The target is a thioredoxin family protein from Persicobacter.

Target sequence: MAINAAIFEKGYTYEQYQELVSRLTQEGKTSGTDQSEALIEYTKLNEQRMHRAAKTFKLQDETVAALRRIERPQYWVVLAEAWCGDAALNLPHIAAMAASNPNIQLRILLRDEHLPLMDQYLTNGGRAIPKLIAFDAETMDEQFQWGPRPAAAQQIVLDWKAAGGTDTNEKAVKVQKWYAKDRGKTIQEEFTVISNP

Starting minibinder: MKKFSEMTEAEQFEEFKRLLAEFLKNNPKLSGGLQVENFGESMLKKMLKRFVEKLAAKGALDDPDAQQEALMEMFR

Computed backbone of the complex, before any changes:
């Protein structure tokens, strides 16, 4: 699938995505093709995680200054699903950063509805989410990409895999503890670097 | 061994990506753990242009220490 502005029109705004997650929770469903009980339960938890992540986020002046140097319109397109914990923990921070500059328009796409795009932005060969791609809104040239996690959180997952980890609950606990301590500091540092080097 | 100033534009772009990858690996505190793949091609070409302009202004296109300093300045 060719990347063009039509992708932007198909996406959810952050507010629409919040409404989607709330509706799915009320209906006992999740997003995507896999409607297993586990993913439905993660979706309920993720609604609470999104609220908490937004509440604890402190957008730094340095981050705002860096993002404000983006003078051309950009689309920030994020591939996500309601069952994904990393999406719930990072999207509120991404939304706050996007809102700091009126040149940036954020749209969230459900991964399983946009697999051709997802397959252009694999992480180590996998369809990892959340995945953000920033496009120049006039040329549709890719400016940068980010995801699925801040580097330190991703290292926790890589270390767990390298140690032969099979207990996904253990992995989730380690990653969640890291996010709770970090409170969006690392994602801001990363966006400051990649957005306008 | 070909000097940076003797490379074609395409060769300079590839060499710049190699220099950047090494810089990011060696300076994780400045780079925030990012990799070359986090920067889109359009962004990388803009970065290359700035890299060359800084070095040319100093007459230092082929100076490895100046090349590292130019990268440092991009990331502080």
């Amino acid at each position: 699938m060719a990347i063009n502005a039509a992708i932007f029109e198909k996406g959810y705004t952050y507010e629409q995505y919040q409404e989607l997650v709330s509706r799915l929770t009320q209906e006992g469903k999740t997003s995507g093709t896999d409607q297993s009980e586990a993913l439905i339960e993660y979706t309920k938890l993720n609604e609470q995680r999104m609220h908490r992540a937004a509440k604890t986020f402190k957008l730094q002046d340095e981050t705002v200054a860096a993002l404000r140097r983006i003078e051309r319109p950009q689309y920030w397109v994020v591939l996500a699903e309601a069952w994904c914990g990393d999406a719930a923990l990072n999207l509120p921070h991404i939304a706050a950063m996007a809102a700091s500059n009126p040149n940036i328009q954020l749209r969230i796409l459900l991964r399983d509805e946009h697999l051709p795009l997802m397959d252009q932005y694999l992480t180590n060969g996998g369809r990892a989410i959340p995945k953000l791609i920033a496009f120049d809104a006039e040329t549709m040239d890719e400016q940068f990409q980010w995801g699925p996690r801040p580097a330190a959180a991703q290292q926790i997952v890589l270390d767990w895999k390298a140690a032969g980890g099979t207990d996904t609950n253990e992995k989730a606990v380690k990653v969640q503890k890291w996010y709770a301590k970090d409170r969006g500091k690392t994602i801001q540092e990363e966006f400051t670097v990649i957005s306008n080097p | 061994m070909k000097k940076f100033s003797e490379m074609t534009e395409a060769e300079q772009f590839e060499e710049f990506k190699r220099l950047l990858a090494e810089f990011l690996k060696n300076n994780p505190k400045l780079s925030g753990g990012l990799q070359v793949e986090n920067f889109g091609e359009s962004m990388l070409k803009k970065m290359l242009k700035r890299f060359v302009e800084k070095l040319a202004a100093k007459g230092a296109l082929d100076d490895p220490d100046a090349q590292q300093e130019a990268l440092m300045e991009m990331f502080r």

All structures and binding outcomes here are computational predictions; none came from an assay.

The first step was E41R+M47P+F75W. On the binder's second helix, E41 grazed target E142 and M47 packed against target P197, while F75, on the third helix, rested on target V193. Predicted binding after these edits was far weaker, and the starting design remained the parent sequence. The variant could not be placed reliably on the target. A proline within a helix is an obvious suspect, although the charge reversal or the larger ring could also have contributed.

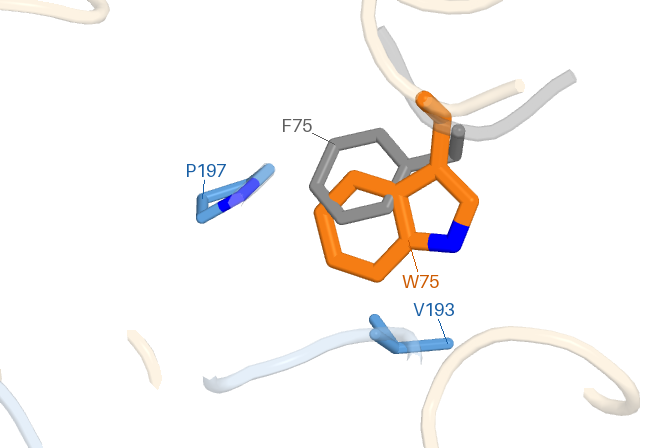
F75W laid onto the earlier pose near target V193 and P197, with the old side chain gray, the new one orange and target residues blue. These views use one predicted model apiece and draw its polar contacts as dashes; a bond that most other predictions lack is treated as absent in the text.

M74Y changed a third-helix methionine that only brushed target P197. With this edit, the computed affinity stayed about where it was, and the parent sequence was kept. The tyrosine packed on P197, and binder M43 gained contact with target Q143. Aromatic rings often sit well against proline, but here the extra packing brought no clear benefit.

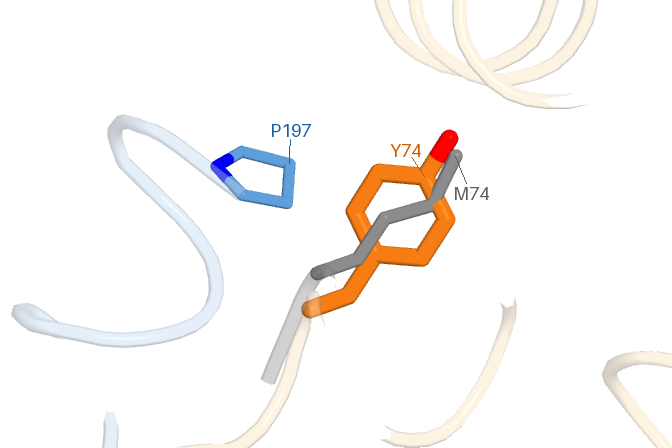
M74Y beside target P197.

Next came L30F+G33V+M43W. Binder loop residues L30 and G33 lightly touched target V193 and A151, respectively, and M43, in the second helix, packed on target P197. Following these edits, the binder was expected to bind far less tightly, so they were dropped. No dependable binding arrangement emerged. Each edit added bulk, which suggested crowding without showing where.

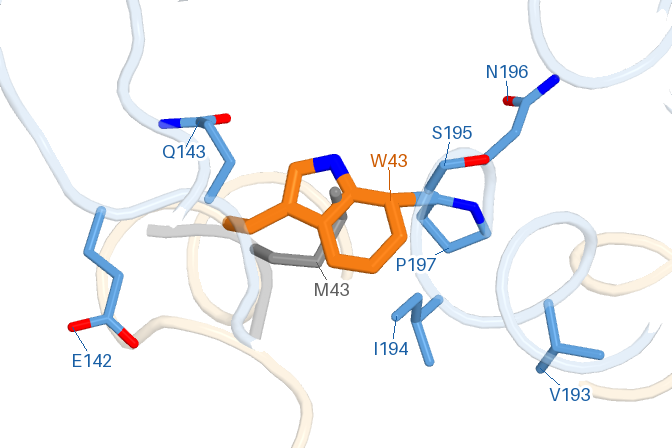
M43W with target E142, Q143 and V193 through P197.

K46R altered a second-helix lysine that just reached target Q143. This edit tended to improve predicted binding, and the variant became the parent sequence. R46 hydrogen-bonded to Q143, and binder M43 packed against the same glutamine. Arginine kept the positive charge, but its longer reach and broad guanidinium group probably made the bond easier to form.

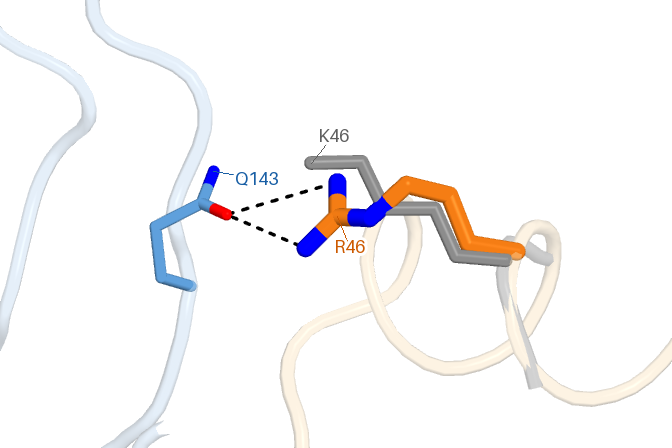
K46R beside target Q143.

A turn along that helix, R50F replaced an arginine that hydrogen-bonded to the backbone of target P197. Seemingly, the variant's modelled affinity was lower than that of the parent sequence, and R50 stayed. The phenylalanine made no lasting contact with the target. Its ring had no hydrogen-bond donor to offer a backbone oxygen, which likely explained the loss.

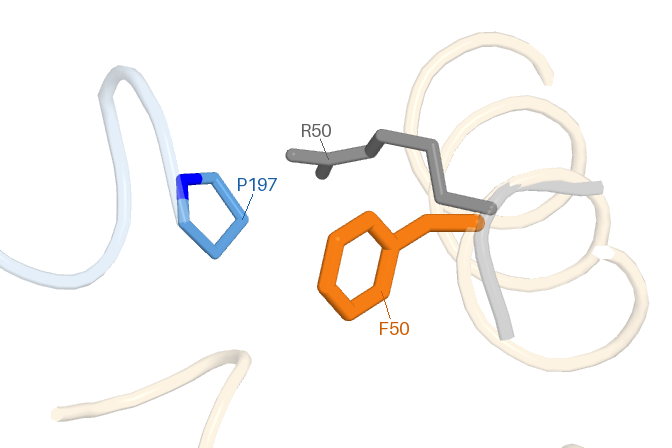
R50F near target P197.

G40N put a side chain on the loop glycine just before the second helix, whose backbone hydrogen-bonded to that of Q143 in a target strand. Computed binding after G40N was far weaker, and the glycine was retained. The variant had no well-defined position on the target. Such close pairing of main chains may have needed the small size or unusual backbone angles of glycine.

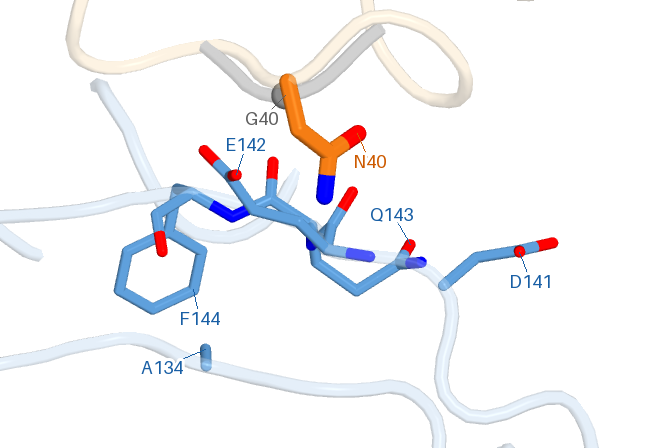
G40N laid onto the earlier pose, with target A134 and D141 through F144.

The next step was M43Q+V52I+M74Y. Binder M43 packed on target Q143 and P197, V52 in the second helix made no stable target contact, and M74 grazed P197. With these edits, predicted affinity fell sharply, and none was kept. Q43 hydrogen-bonded to the backbones of target Q143 and I194, both Q43 and Y74 packed on P197, and I52 stayed out of the interface. These contacts did not explain the drop. M74Y had been neutral earlier, so suspicion fell on the other two edits or the combination.

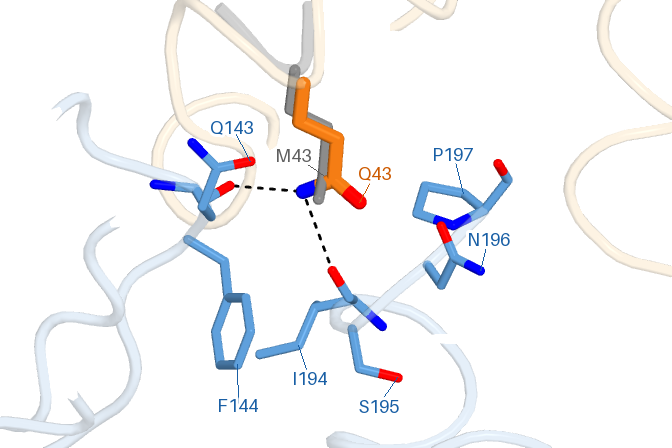
M43Q with target Q143, F144 and I194 through P197.

In E37S+M43K+R46S, the residues replaced were a loop glutamate lightly touching target Q145, the methionine lying on target Q143 and P197, and the arginine bonded to Q143. Following this step, the binder was predicted to hold the target far less tightly, and the parent sequence stood. S37 still brushed Q145, K43 packed only on P197, and S46 lost touch with the target, although binder S42 gained packing on target D141. Losing the arginine's bond was a plausible cause, but the edits could not be judged separately.

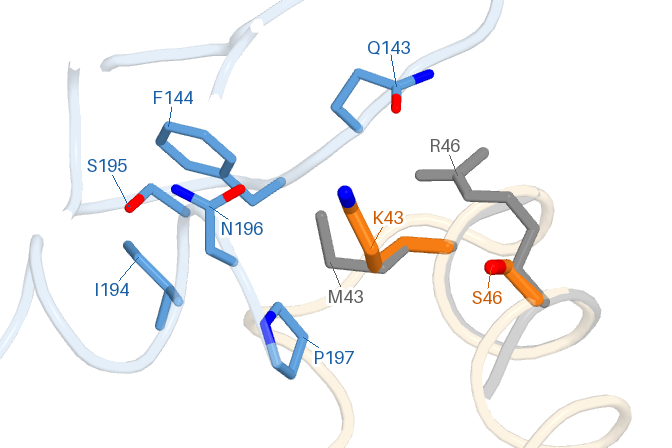
M43K and R46S with target Q143, F144 and I194 through P197.

Consider G32A+L34F+M74Y. In the binder loop, G32 skimmed target A151 and E190, and L34 packed on E190, V193 and I194 of a target helix; M74 still grazed target P197. The combination tended to improve modelled binding, and all three edits joined R46 in the new parent sequence. A32 lightly touched A151, F34 kept the leucine's partners, and Y74 packed on P197. The phenyl ring may have covered the largely hydrophobic patch more fully, and alanine may have steadied the loop, but no single edit could be credited.

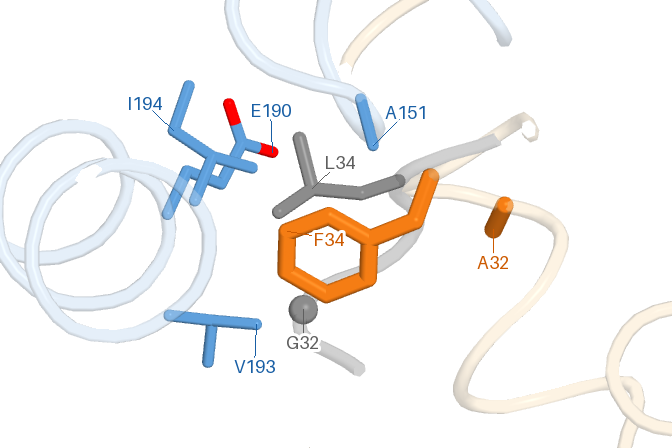
L34F and G32A with target A151, E190, V193 and I194.

G33S+F39Q+R46I followed. Binder G33 brushed target A151 and E190, F39 in the same loop packed on target I194 and P197, and R46 bonded to target Q143. This variant's computed affinity appeared far lower than that of the parent sequence, and it was set aside. Its placement on the target was uncertain. Giving up both a hydrophobic ring and a hydrogen-bond donor could account for that, and the loop may also have needed its glycine.

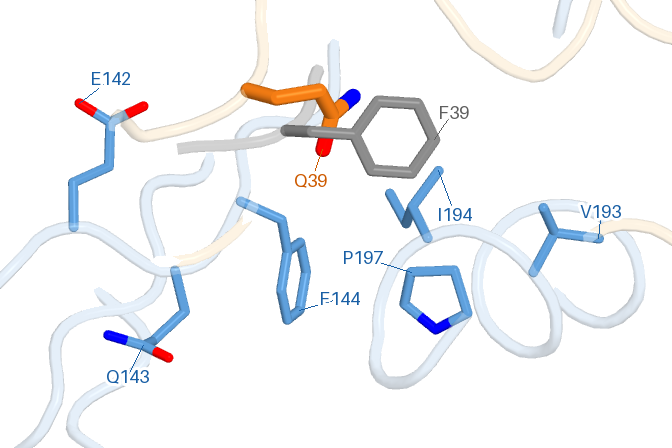
F39Q laid onto the earlier pose, with target E142, Q143, F144, V193, I194 and P197.

S42K lengthened a serine near the start of the second helix that lay lightly against target D141, E142 and Q143. Predicted binding after S42K was far weaker, so the serine stayed. Yet the lysine packed on D141 and formed a salt bridge with it, and the contacts left the loss unexplained. An exposed salt bridge often gains little over leaving both charges in water, and the longer side chain may have disturbed the nearby backbone pairing.

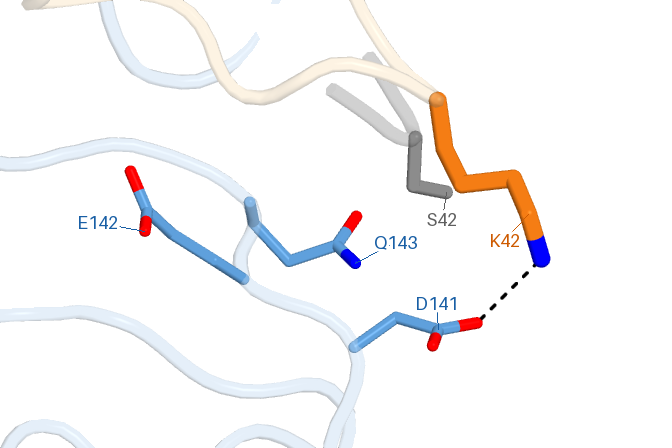
S42K with target D141, E142 and Q143.

R46M changed only the arginine that hydrogen-bonded to target Q143. With R46M, the expected affinity fell steeply, and the edit was discarded. No reliable complex was obtained. Methionine is long and flexible but has neither the charge nor the donors, so length alone was probably insufficient here, in keeping with the earlier variants carrying serine or isoleucine.

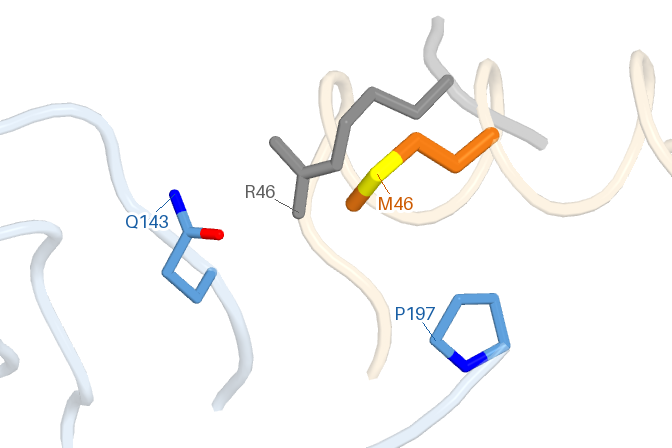
R46M with target Q143 and P197.

F34W enlarged the loop ring that packed on target E190, V193 and I194. Following this edit, the binder was modelled as binding far less tightly, and F34 was kept. The variant did not settle convincingly on the target. Leucine and phenylalanine had both fitted this patch, so the indole was likely too large or awkwardly shaped for it.

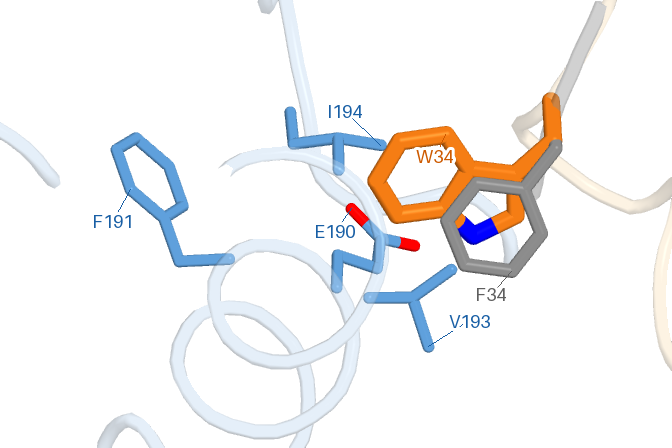
F34W laid onto the earlier pose, with target E190, F191, V193 and I194.

F34L+F75L+R76A returned position 34 to leucine and trimmed the binder's C-terminus. F34 lay on target E190, V193 and I194, F75 packed on V193, and R76 had no persistent target contact. Together the edits tended to worsen predicted binding, and the parent sequence was unchanged. L34 kept the same partners and binder A32 gained packing on E190, but L75 only grazed V193 and A76 made no contact. Thinner coverage of the target helix, from either or both leucines, was the likely cost.

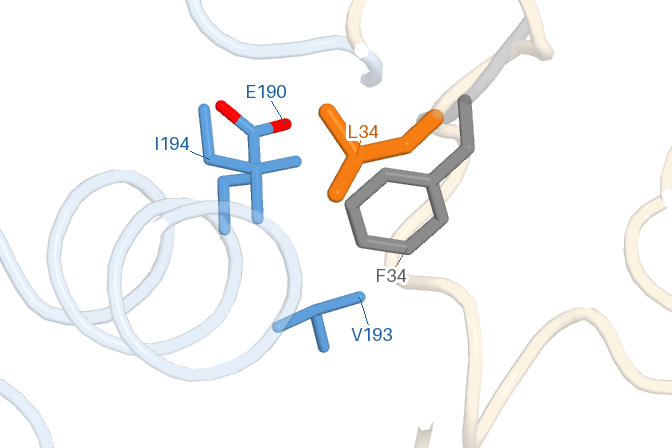
F34L with target E190, V193 and I194.

M43L exchanged the methionine packed on target Q143 and P197 for a branched side chain of similar size. The variant's predicted affinity seemed far lower than that of the parent sequence, and it was not carried forward. It could not be positioned with confidence. Hydrophobicity alone evidently did not suffice, and the branch may have fitted poorly where a slender chain could pass.

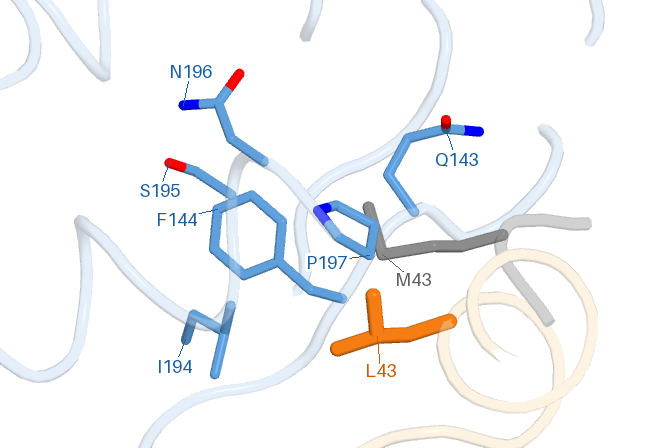
M43L with target Q143, F144 and I194 through P197.

A32E+F34L+F39Y changed only the binder loop, where A32 brushed target A151, F34 packed on target E190, V193 and I194, and F39 rested on target I194 and P197. Modelled binding after these edits was far weaker, and all were dropped. There was no trustworthy complex to inspect. Leucine had been accommodated at 34 before, so the likelier problems were a glutamate near target E190 or a hydroxyl added to a hydrophobic contact.

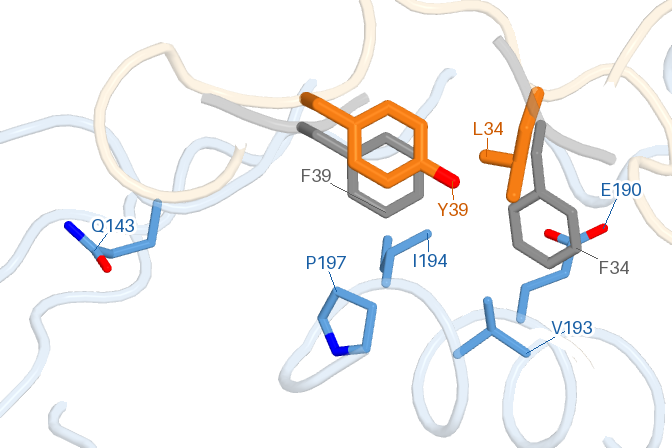
F34L and F39Y laid onto the earlier pose, with target Q143, E190, V193, I194 and P197.

M43K was then made alone, again replacing the methionine on target Q143 and P197. With this edit, the computed affinity rose, and the variant became the parent sequence. K43 packed on Q143 and hydrogen-bonded to the backbones of target I194 and N196. Binder A32 gained packing on target E190 and V193, and F34 on target W146, while binder F39, M47 and Y74 lost their packing on P197. Lysine probably kept methionine's slender shape while bringing a positive charge to the carbonyls at the end of the target helix, which glutamine, leucine and tryptophan could not do. The earlier loss with M43K therefore probably reflected E37S, R46S or the different background.

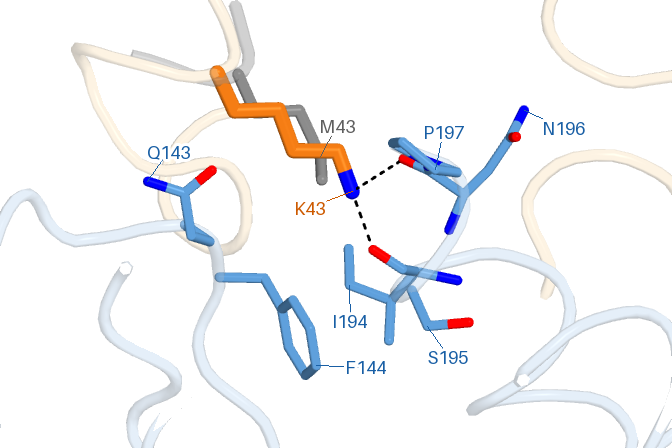
M43K with target Q143, F144 and I194 through P197.

The best design overall carried G32A+L34F+M43K+K46R+M74Y. It had a confidently modelled interface and was predicted to bind far better than the starting design.

Final sequence: MKKFSEMTEAEQFEEFKRLLAEFLKNNPKLSAGFQVENFGESKLKRMLKRFVEKLAAKGALDDPDAQQEALMEYFR

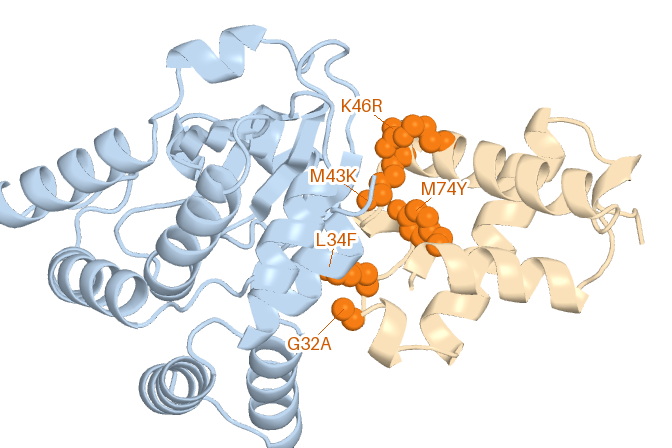
The whole final complex, with the target pale blue, the binder pale orange and the side chains that differ from the start as orange spheres.

The predictions favored a binder loop that paired with the target strand through main-chain hydrogen bonds, from E37 and N38 to Q145 and from G40 to Q143, with glycine kept at 40 and a small serine at 42. On the target helix they favored moderate hydrophobic bulk: binder F34 over W146, E190, V193 and I194, F39 on I194, F75 on V193, and a small A32 alongside. The second helix did best with long, positively charged donors, namely K43 for the backbones of target I194 and N196, R46 for Q143, and R50 for the backbone of P197. Binder Y74 ended up packed and hydrogen-bonded against target N196, though its own benefit was never shown.

The clearest things to avoid, according to the predictions, were tryptophan at 34, asparagine at 40, lysine at 42, leucine at 43, and hydrophobic replacements for R46 or R50. Polar substitutes for F39, side chains at 33 and proline at 47 also looked risky, but were tried only alongside other edits.